Engineer: How does an antibody grip a surface rich in lysines, aspartates and amides, groups that water already satisfies? The target is a PTS EIIB type-3 domain-containing protein from Bacillota.

Target sequence: MKILLACNLGMSTSLLVEKIKEEAKKKNIDAEVDAVPFDKVALSVNQTDILLLGPQVRYLVNKFKDQFGDKIPVIEAMNMSDYALLKADNILRDAMDLYNKKK

Starting Fv: VH: QVHLVQSGSELKKPGASVKVSCKASGYSITSHRIKWVRQAPGQGLEWMGWISAFFGETAYAQGFTGRFVFSLDTSVDTAFLEISSLKTEDTGIYYCATYVSYDSGGGSGGGDGKTVWGRGTLVTVSS VL: QSVLTQPPSASGTPGQSVNISCSGSSSNILSNAVYWYQQLPGTAPKLLIYRNNFRQSGVPDRFSGSKSDTSASLAISGLRSEDEADYYCATYDNNGTNMLFGGGTKLTVL

Predicted starting complex, target first:
């Protein structure tokens, strides 16, 4: 599966991506995880299963659902505390709960 | 309720122009993509492209980059398709379509909304 | 861009299952998500299946999509007379910008 983060790119984003990959491996989830700036999401949505927005762009969630909701089964904003503290286990759990409800 | 209301049938001669309208009712089009699909009589679906006010984006499929123009008027929530220099092979039904997210049905992710299609506008180009 | 090949017709009787195939290549179905549309006679199309195997809201669970290698399939179980329609597979291009439809399959329910 493919998990895409739409947030500001930087060292903390790169670390969060790697931590989500580690949590996926622990749970035997075969996941490709990547991050893009929020204005470049359209270039990366092909075959995306889960789109996670950074909290700083939470106000755009419904617009992203209008743009991509017929392509991507899960579109949601990350919890601000989990994002800030790099709680990849919480982020992945919440995303997978939404994904499994769609299946 | 969300609806796309398309303008009525058009009968045109080759070389003329036509402008098809697609009015959104029940929502603002500022965050949506309006997609255009053509269907010639007795034929399959043909993707033409889309337009969105969100990020100011427009895309045309191959074969639709010349005589076909998409536009929006967000003040009246209406998308337009203009076809110039009409040819007989432009005869067909022109559909507009969009995807509308809403929390009806209890979902909170992508795919919880509904695709919405206009009923189509028949454009007939005949000498 | 891609070429998607569908059988021009399919048929079944009420209560049976039917599969509608969509054949493509490594440059389309293998690399891109598959979508399925239904067009009832005299009506606009509607999206049934997105992202290979997800049902659009309101689509009955007797409709299912699958994808394997360069081929995709729409399965309809418990076939009903109201399922008589044209069915189109489609893929977006690699950028997710434009869609290409297959040629369509006319399903007849006898």
């Amino acid at each position: 599966m493919k998990i895409l983060l739409a947030c500001n790119l930087g060292m903390s984003t790169s670390l969060l991506v790697e931590k989500i990959k580690e949590e996926a491996k622990k749970k035997n989830i075969d996941a490709e995880v990547d991050a893009v700036p929020f204005d470049k999401v359209a270039l990366s949505v092909n075959q995306t299963d889960i789109l996670l927005l950074g909290p700083q762009v939470r106000y755009l969630v419904n617009k992203f659902k209008d743009q991509f909701g017929d392509k991507i089964p899960v579109i949601e904003a990350m919890n601000m505390s989990d994002y800030a503290l790099l709680k990849a286990d919480n982020i992945l759990r919440d995303a997978m709960d939404l994904y499994n409800k769609k299946k | 309720q969300v609806h796309l209301v398309q303008s009525g049938s058009e009968l045109k001669k080759p070389g003329a122009s036509v402008k098809v309208s697609c009015k959104a009712s029940g929502y603002s089009i500022t965050s949506h993509r309006i997609k255009w699909v053509r269907q010639a009589p007795g034929q399959g679906l043909e993707w033409m492209g889309w337009i969105s006010a969100f990020f100011g984006e427009t895309a045309y499929a191959q074969g639709f980059t010349g005589r076909f123009v998409f536009s929006l008027d967000t003040s009246v929530d209406t998308a337009f398709l203009e076809i110039s220099s009409l040819k007989t092979e432009d005869t067909g039904i022109y559909y507009c379509a969009t995807y509308v997210s809403y929390d009806s049905g209890g979902g909170s992710g992508g795919g919880d909304g509904k695709t919405v299609w206009g009923r189509g506008t028949l454009v007939t180009v005949s000498s | 861009q891609s070429v998607l090949t569908q059988p021009p017709s399919a048929s079944g009787t009420p209560g049976q299952s039917v599969n509608i195939s969509c054949s493509g290549s490594s440059s389309n179905i293998l690399s891109n998500a598959v979508y399925w549309y239904q067009q009832l006679p005299g009506t606009a199309p509607k999206l049934l299946i997105y992202r290979n195997n997800f049902r659009q809201s309101g689509v009955p669970d007797r409709f299912s999509g699958s994808k394997s290698d360069t081929s995709a399939s729409l399965a309809i179980s418990g076939l009903r007379s109201e399922d008589e329609a044209d069915y189109y597979c489609a893929t977006y291009d690699n950028n997710g910008t434009n869609m290409l439809f297959g040629g369509g399959t006319k399903l007849t329910v006898l």

Analyst: Polar partners must repay the cost of displacing that water, while nonpolar groups need something to rest against. All structures and binding effects here are predictions from modelled interfaces, not measurements. Numbering is sequential along each chain; HC and LC mark the antibody's heavy and light chains. Each candidate is compared with the parent, the best design so far.

Engineer: HC F55Q, in CDR-H2, would impair recognition. True?

Analyst: Not true; predicted recognition stays steady, and the parent stays. Phenylalanine rests on target F38 and D39, whereas glutamine only grazes D39, so that packing seems dispensable.

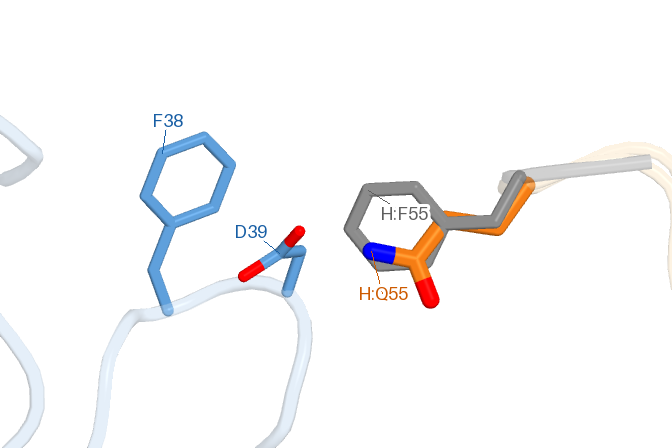
HC F55Q near target F38 and D39, with the old side chain gray, the new one orange and target residues blue. In every panel, a dashed line is a polar contact in that particular model; the text follows the consensus of the predictions, so the two can differ.

Engineer: Is HC S101R + LC Y92W, in the two CDR3 loops, a stronger or weaker binder?

Analyst: Stronger, by prediction, and it becomes the parent. Serine hydrogen-bonds to target D66; arginine forms a salt bridge there, keeps the packing on K65 and reaches N62. Tryptophan retains tyrosine's contact with target K71 and adds packing and a hydrogen bond at N46. Either substitution could be responsible.

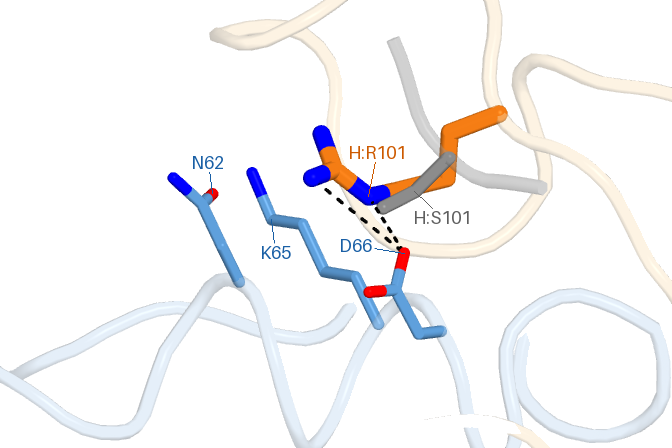
HC S101R with target N62, K65 and D66.

Engineer: Is HC R101S + LC R51L harmful or helpful?

Analyst: Very harmful in the model. Serine gives up the bridge to target D66. In CDR-L2, arginine bridges target D49 and hydrogen-bonds to the backbone of N46, Q47 and T48; leucine can do neither and just lies against K71 and P73. Both losses may count, and both arginines stay.

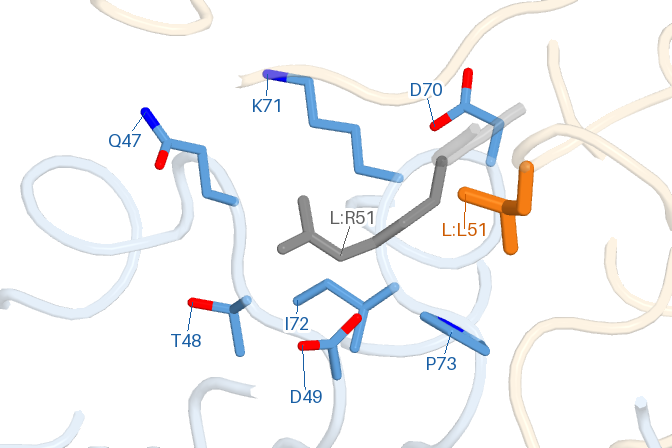
LC R51L with target Q47, T48, D49, K71 and P73.

Engineer: Determine whether binding rises after LC N53F, in CDR-L2.

Analyst: Yes, predicted binding rises, and this is carried forward. Asparagine scarcely reaches target K103, while phenylalanine packs against it. The lysine's hydrocarbon stem probably gives the ring a nonpolar resting place.

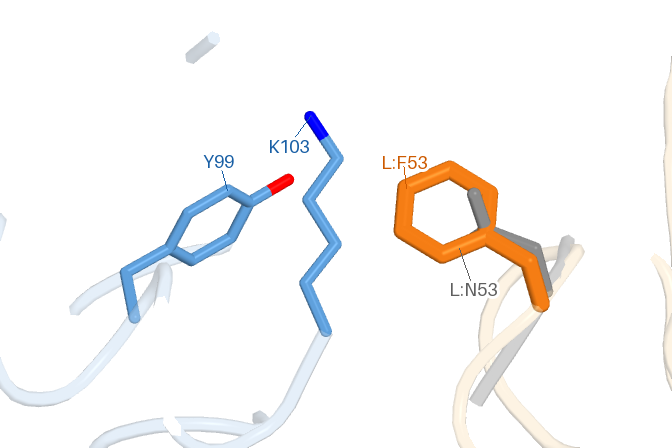
LC N53F with target Y99 and K103.

Engineer: Is HC H32R + HC D112G a weaker or stronger partner?

Analyst: Apparently neither in the model, so the parent stands. In CDR-H1, arginine replaces histidine's packing on target D66 with a salt bridge, while glycine in CDR-H3 surrenders the bridge to target K102. The changes may cancel, or both may matter little.

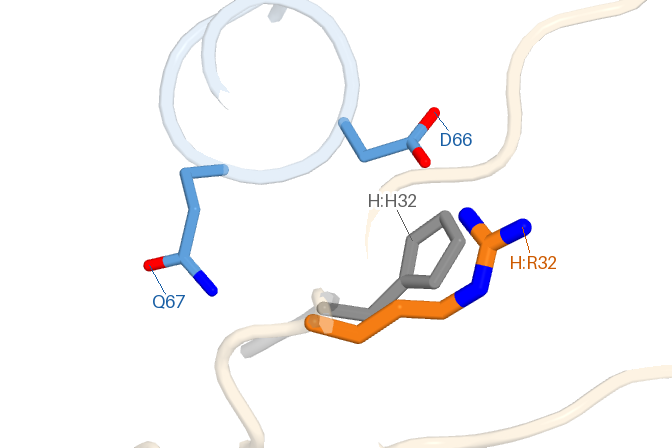
HC H32R with target D66 and Q67.

Engineer: Say what HC H32R + HC F54L does to the interaction.

Analyst: Nothing notable; the predicted interaction holds, and neither is adopted. Arginine again bridges target D66, with no net gain. In CDR-H2, leucine covers target K63, F64 and Q67 as phenylalanine does, suggesting that an aliphatic group can serve here.

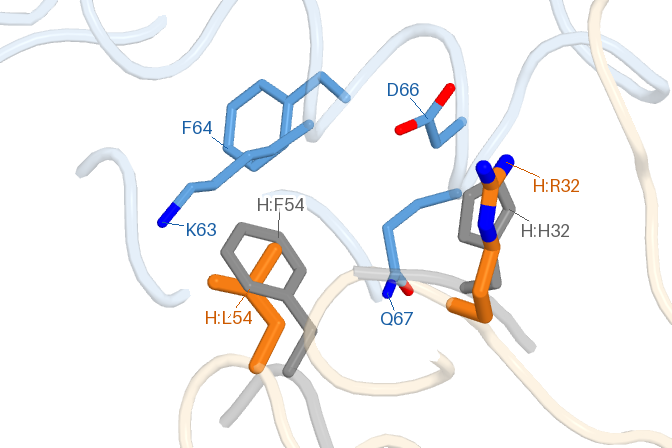
HC F54L + HC H32R with target K63, F64, D66 and Q67.

Engineer: HC S52Y, in CDR-H2, would impair recognition. True?

Analyst: True, predicted recognition suffers. Serine's hydrogen bond to target Q67 gives way to ring packing, and the backbones of HC S31 and HC H32 lose their bonds to Q67 too. The bulk probably disturbs this polar cluster, so serine stays.

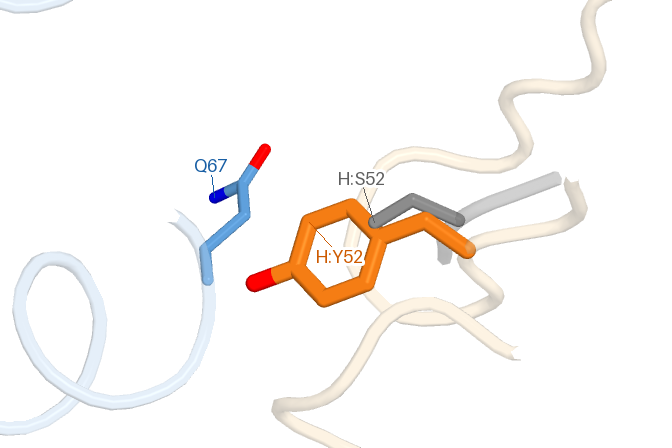
HC S52Y with target Q67.

Engineer: Is HC Y99H + LC Y50W stronger or weaker than the parent?

Analyst: Far weaker, by prediction, so it is dropped. Histidine in CDR-H3 keeps tyrosine's contacts with target G69 and D70 but loses D66. The framework tryptophan adds target I72 to D70, K71 and P73, yet CDR-H1 loses its backbone bonds to Q67. The fit may shift, though neither substitution can be singled out.

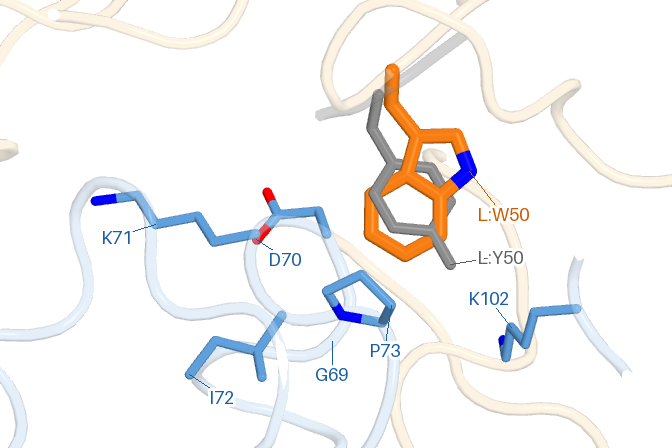
LC Y50W with target D70, K71, I72 and P73.

Engineer: Is HC E57W + HC G109W harmful or helpful?

Analyst: Neither, the prediction suggests; the parent is unchanged. Glutamate in CDR-H2 only brushes target A42, whereas tryptophan covers D39, A42, F64 and F68. The CDR-H3 tryptophan meets target L98, but glycine's backbone bonds to K65 and E76 disappear. Extra packing brings no evident net benefit.

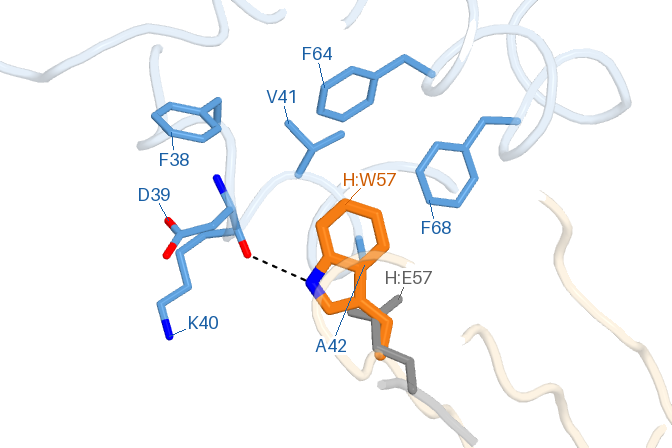
HC E57W with target D39, A42, F64 and F68.

Engineer: Determine whether binding rises after HC Y99F + HC D112G.

Analyst: Yes, it is predicted to rise, and both enter the parent. Phenylalanine stays on target G69 and D70 and trades D66 for K65; glycine abandons the bridge to K102. Shedding a hydroxyl may make the ring cheaper to bury, but glycine's flexibility could also contribute.

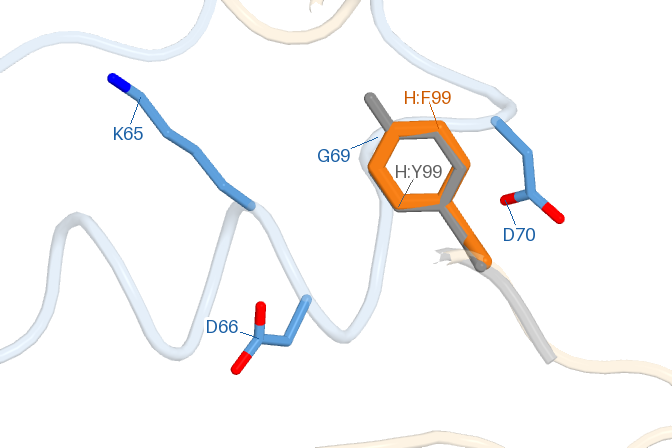
HC Y99F with target K65, D66, G69 and D70.

Engineer: Is HC F54L + HC F99Y a weaker or stronger partner?

Analyst: Weaker, it appears from the model, so both phenylalanines remain. Leucine misses target L60, and tyrosine loses K65. HC F54L was tolerated alongside HC H32R, which casts suspicion on the restored hydroxyl without isolating it.

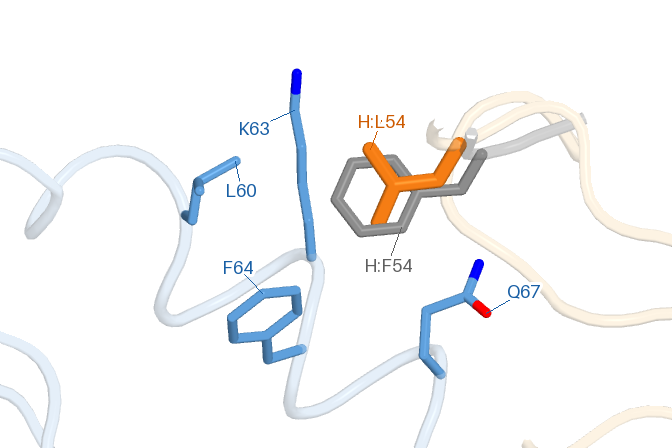
HC F54L with target L60, K63, F64 and Q67.

Engineer: Say what HC F99K does to the interaction.

Analyst: It greatly loosens the predicted interaction and is discarded. No reliable binding arrangement emerges, so the new contacts are unknown. A flexible cation presumably cannot replace a flat ring against target K65, G69 and D70, even with that aspartate nearby.

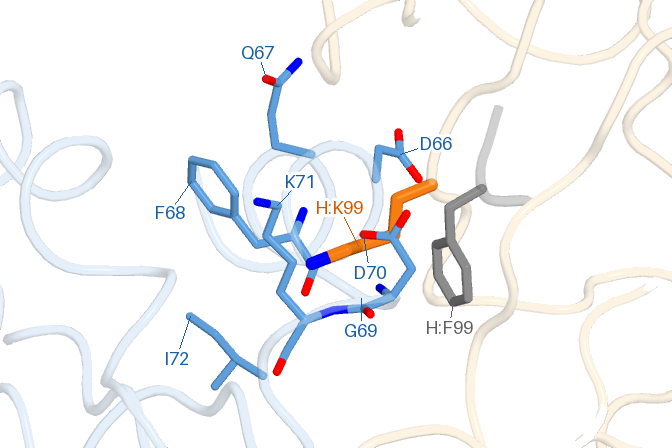
HC F99K laid onto the parent's pose, with target D66, G69 and D70.

Engineer: HC F54Q + HC R101H would impair recognition. True?

Analyst: True, predicted recognition is severely impaired, and the parent stays. Glutamine gives up phenylalanine's packing on target L60, K63 and F64, hardly meeting even Q67. Histidine hydrogen-bonds to target N62 and D66 but lacks arginine's salt bridge. Lost nonpolar cover and lost charge are both plausible causes.

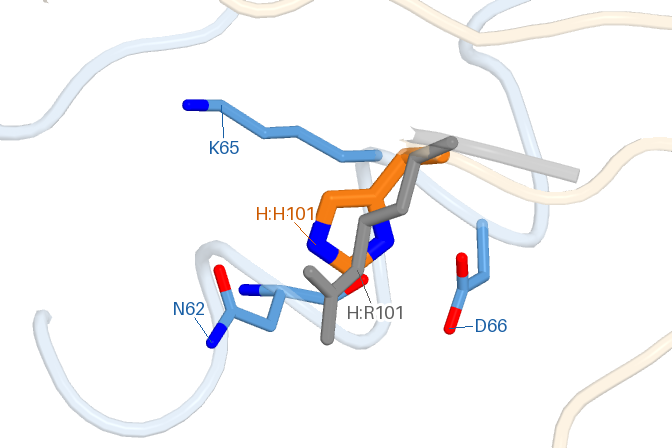
HC R101H with target N62, K65 and D66.

Engineer: Is HC S108E + LC Y35W a stronger or weaker binder?

Analyst: Weaker, by prediction, and neither is kept. In CDR-H3, serine has no lasting contact, and glutamate only skims target L98 and K102. In CDR-L1, tryptophan packs on target K71 and bonds to the D70 backbone, both of which tyrosine scarcely reaches. However, LC R51 loses target Q47 amid rearranged bonds and HC F54 loses F64, perhaps outweighing those gains.

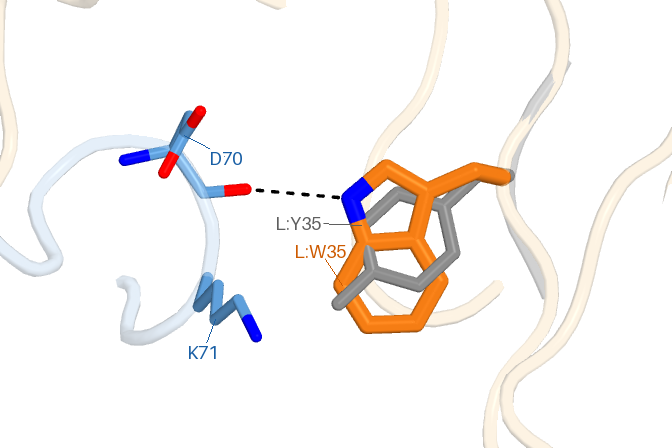
LC Y35W with target D70 and K71.

Engineer: Is LC R51M harmful or helpful?

Analyst: Very harmful, the model indicates, and arginine is retained. No dependable pose is found. Methionine is long too, but cannot bridge target D49 or donate hydrogen bonds to the backbone from N46 to T48. This lone substitution suggests that arginine's charged tip is a key anchor.

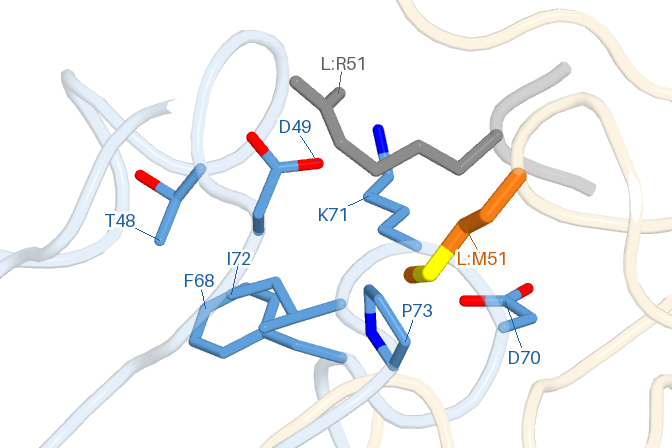
LC R51M laid onto the parent's pose, with target T48, D49 and P73.

Engineer: Which design comes out best overall?

Analyst: The one carrying HC Y99F + HC S101R + HC D112G + LC N53F + LC Y92W. It is predicted to bind far better than the start, with a confidently modelled interface.

Final Fv: VH: QVHLVQSGSELKKPGASVKVSCKASGYSITSHRIKWVRQAPGQGLEWMGWISAFFGETAYAQGFTGRFVFSLDTSVDTAFLEISSLKTEDTGIYYCATFVRYDSGGGSGGGGGKTVWGRGTLVTVSS VL: QSVLTQPPSASGTPGQSVNISCSGSSSNILSNAVYWYQQLPGTAPKLLIYRNFFRQSGVPDRFSGSKSDTSASLAISGLRSEDEADYYCATWDNNGTNMLFGGGTKLTVL

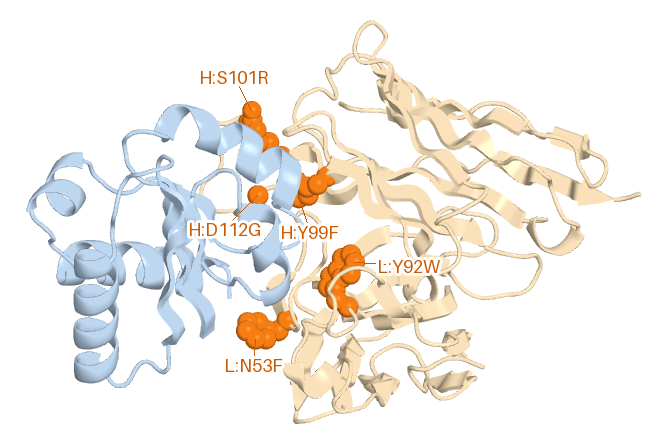
The final complex, with the target pale blue, the binder pale orange and side chains that differ from the start as orange spheres.

Engineer: What does this target want from a binder?

Analyst: The predictions favor arginine at LC 51, for target D49 and the neighboring backbone, and phenylalanines at HC 99, over target G69 and D70, and LC 53, against target K103. They favor a small polar residue at HC 52 for target Q67. With less certainty, since these change only in pairs, they favor arginine at HC 101 for target D66, tryptophan at LC 92 between target N46 and K71, and nonpolar cover from HC 54 on target K63 and F64.

They argue against nonpolar replacements at LC 51, lysine at HC 99 and bulk at HC 52. An added salt bridge or larger ring is no assured gain, particularly when existing hydrogen bonds are lost along the way.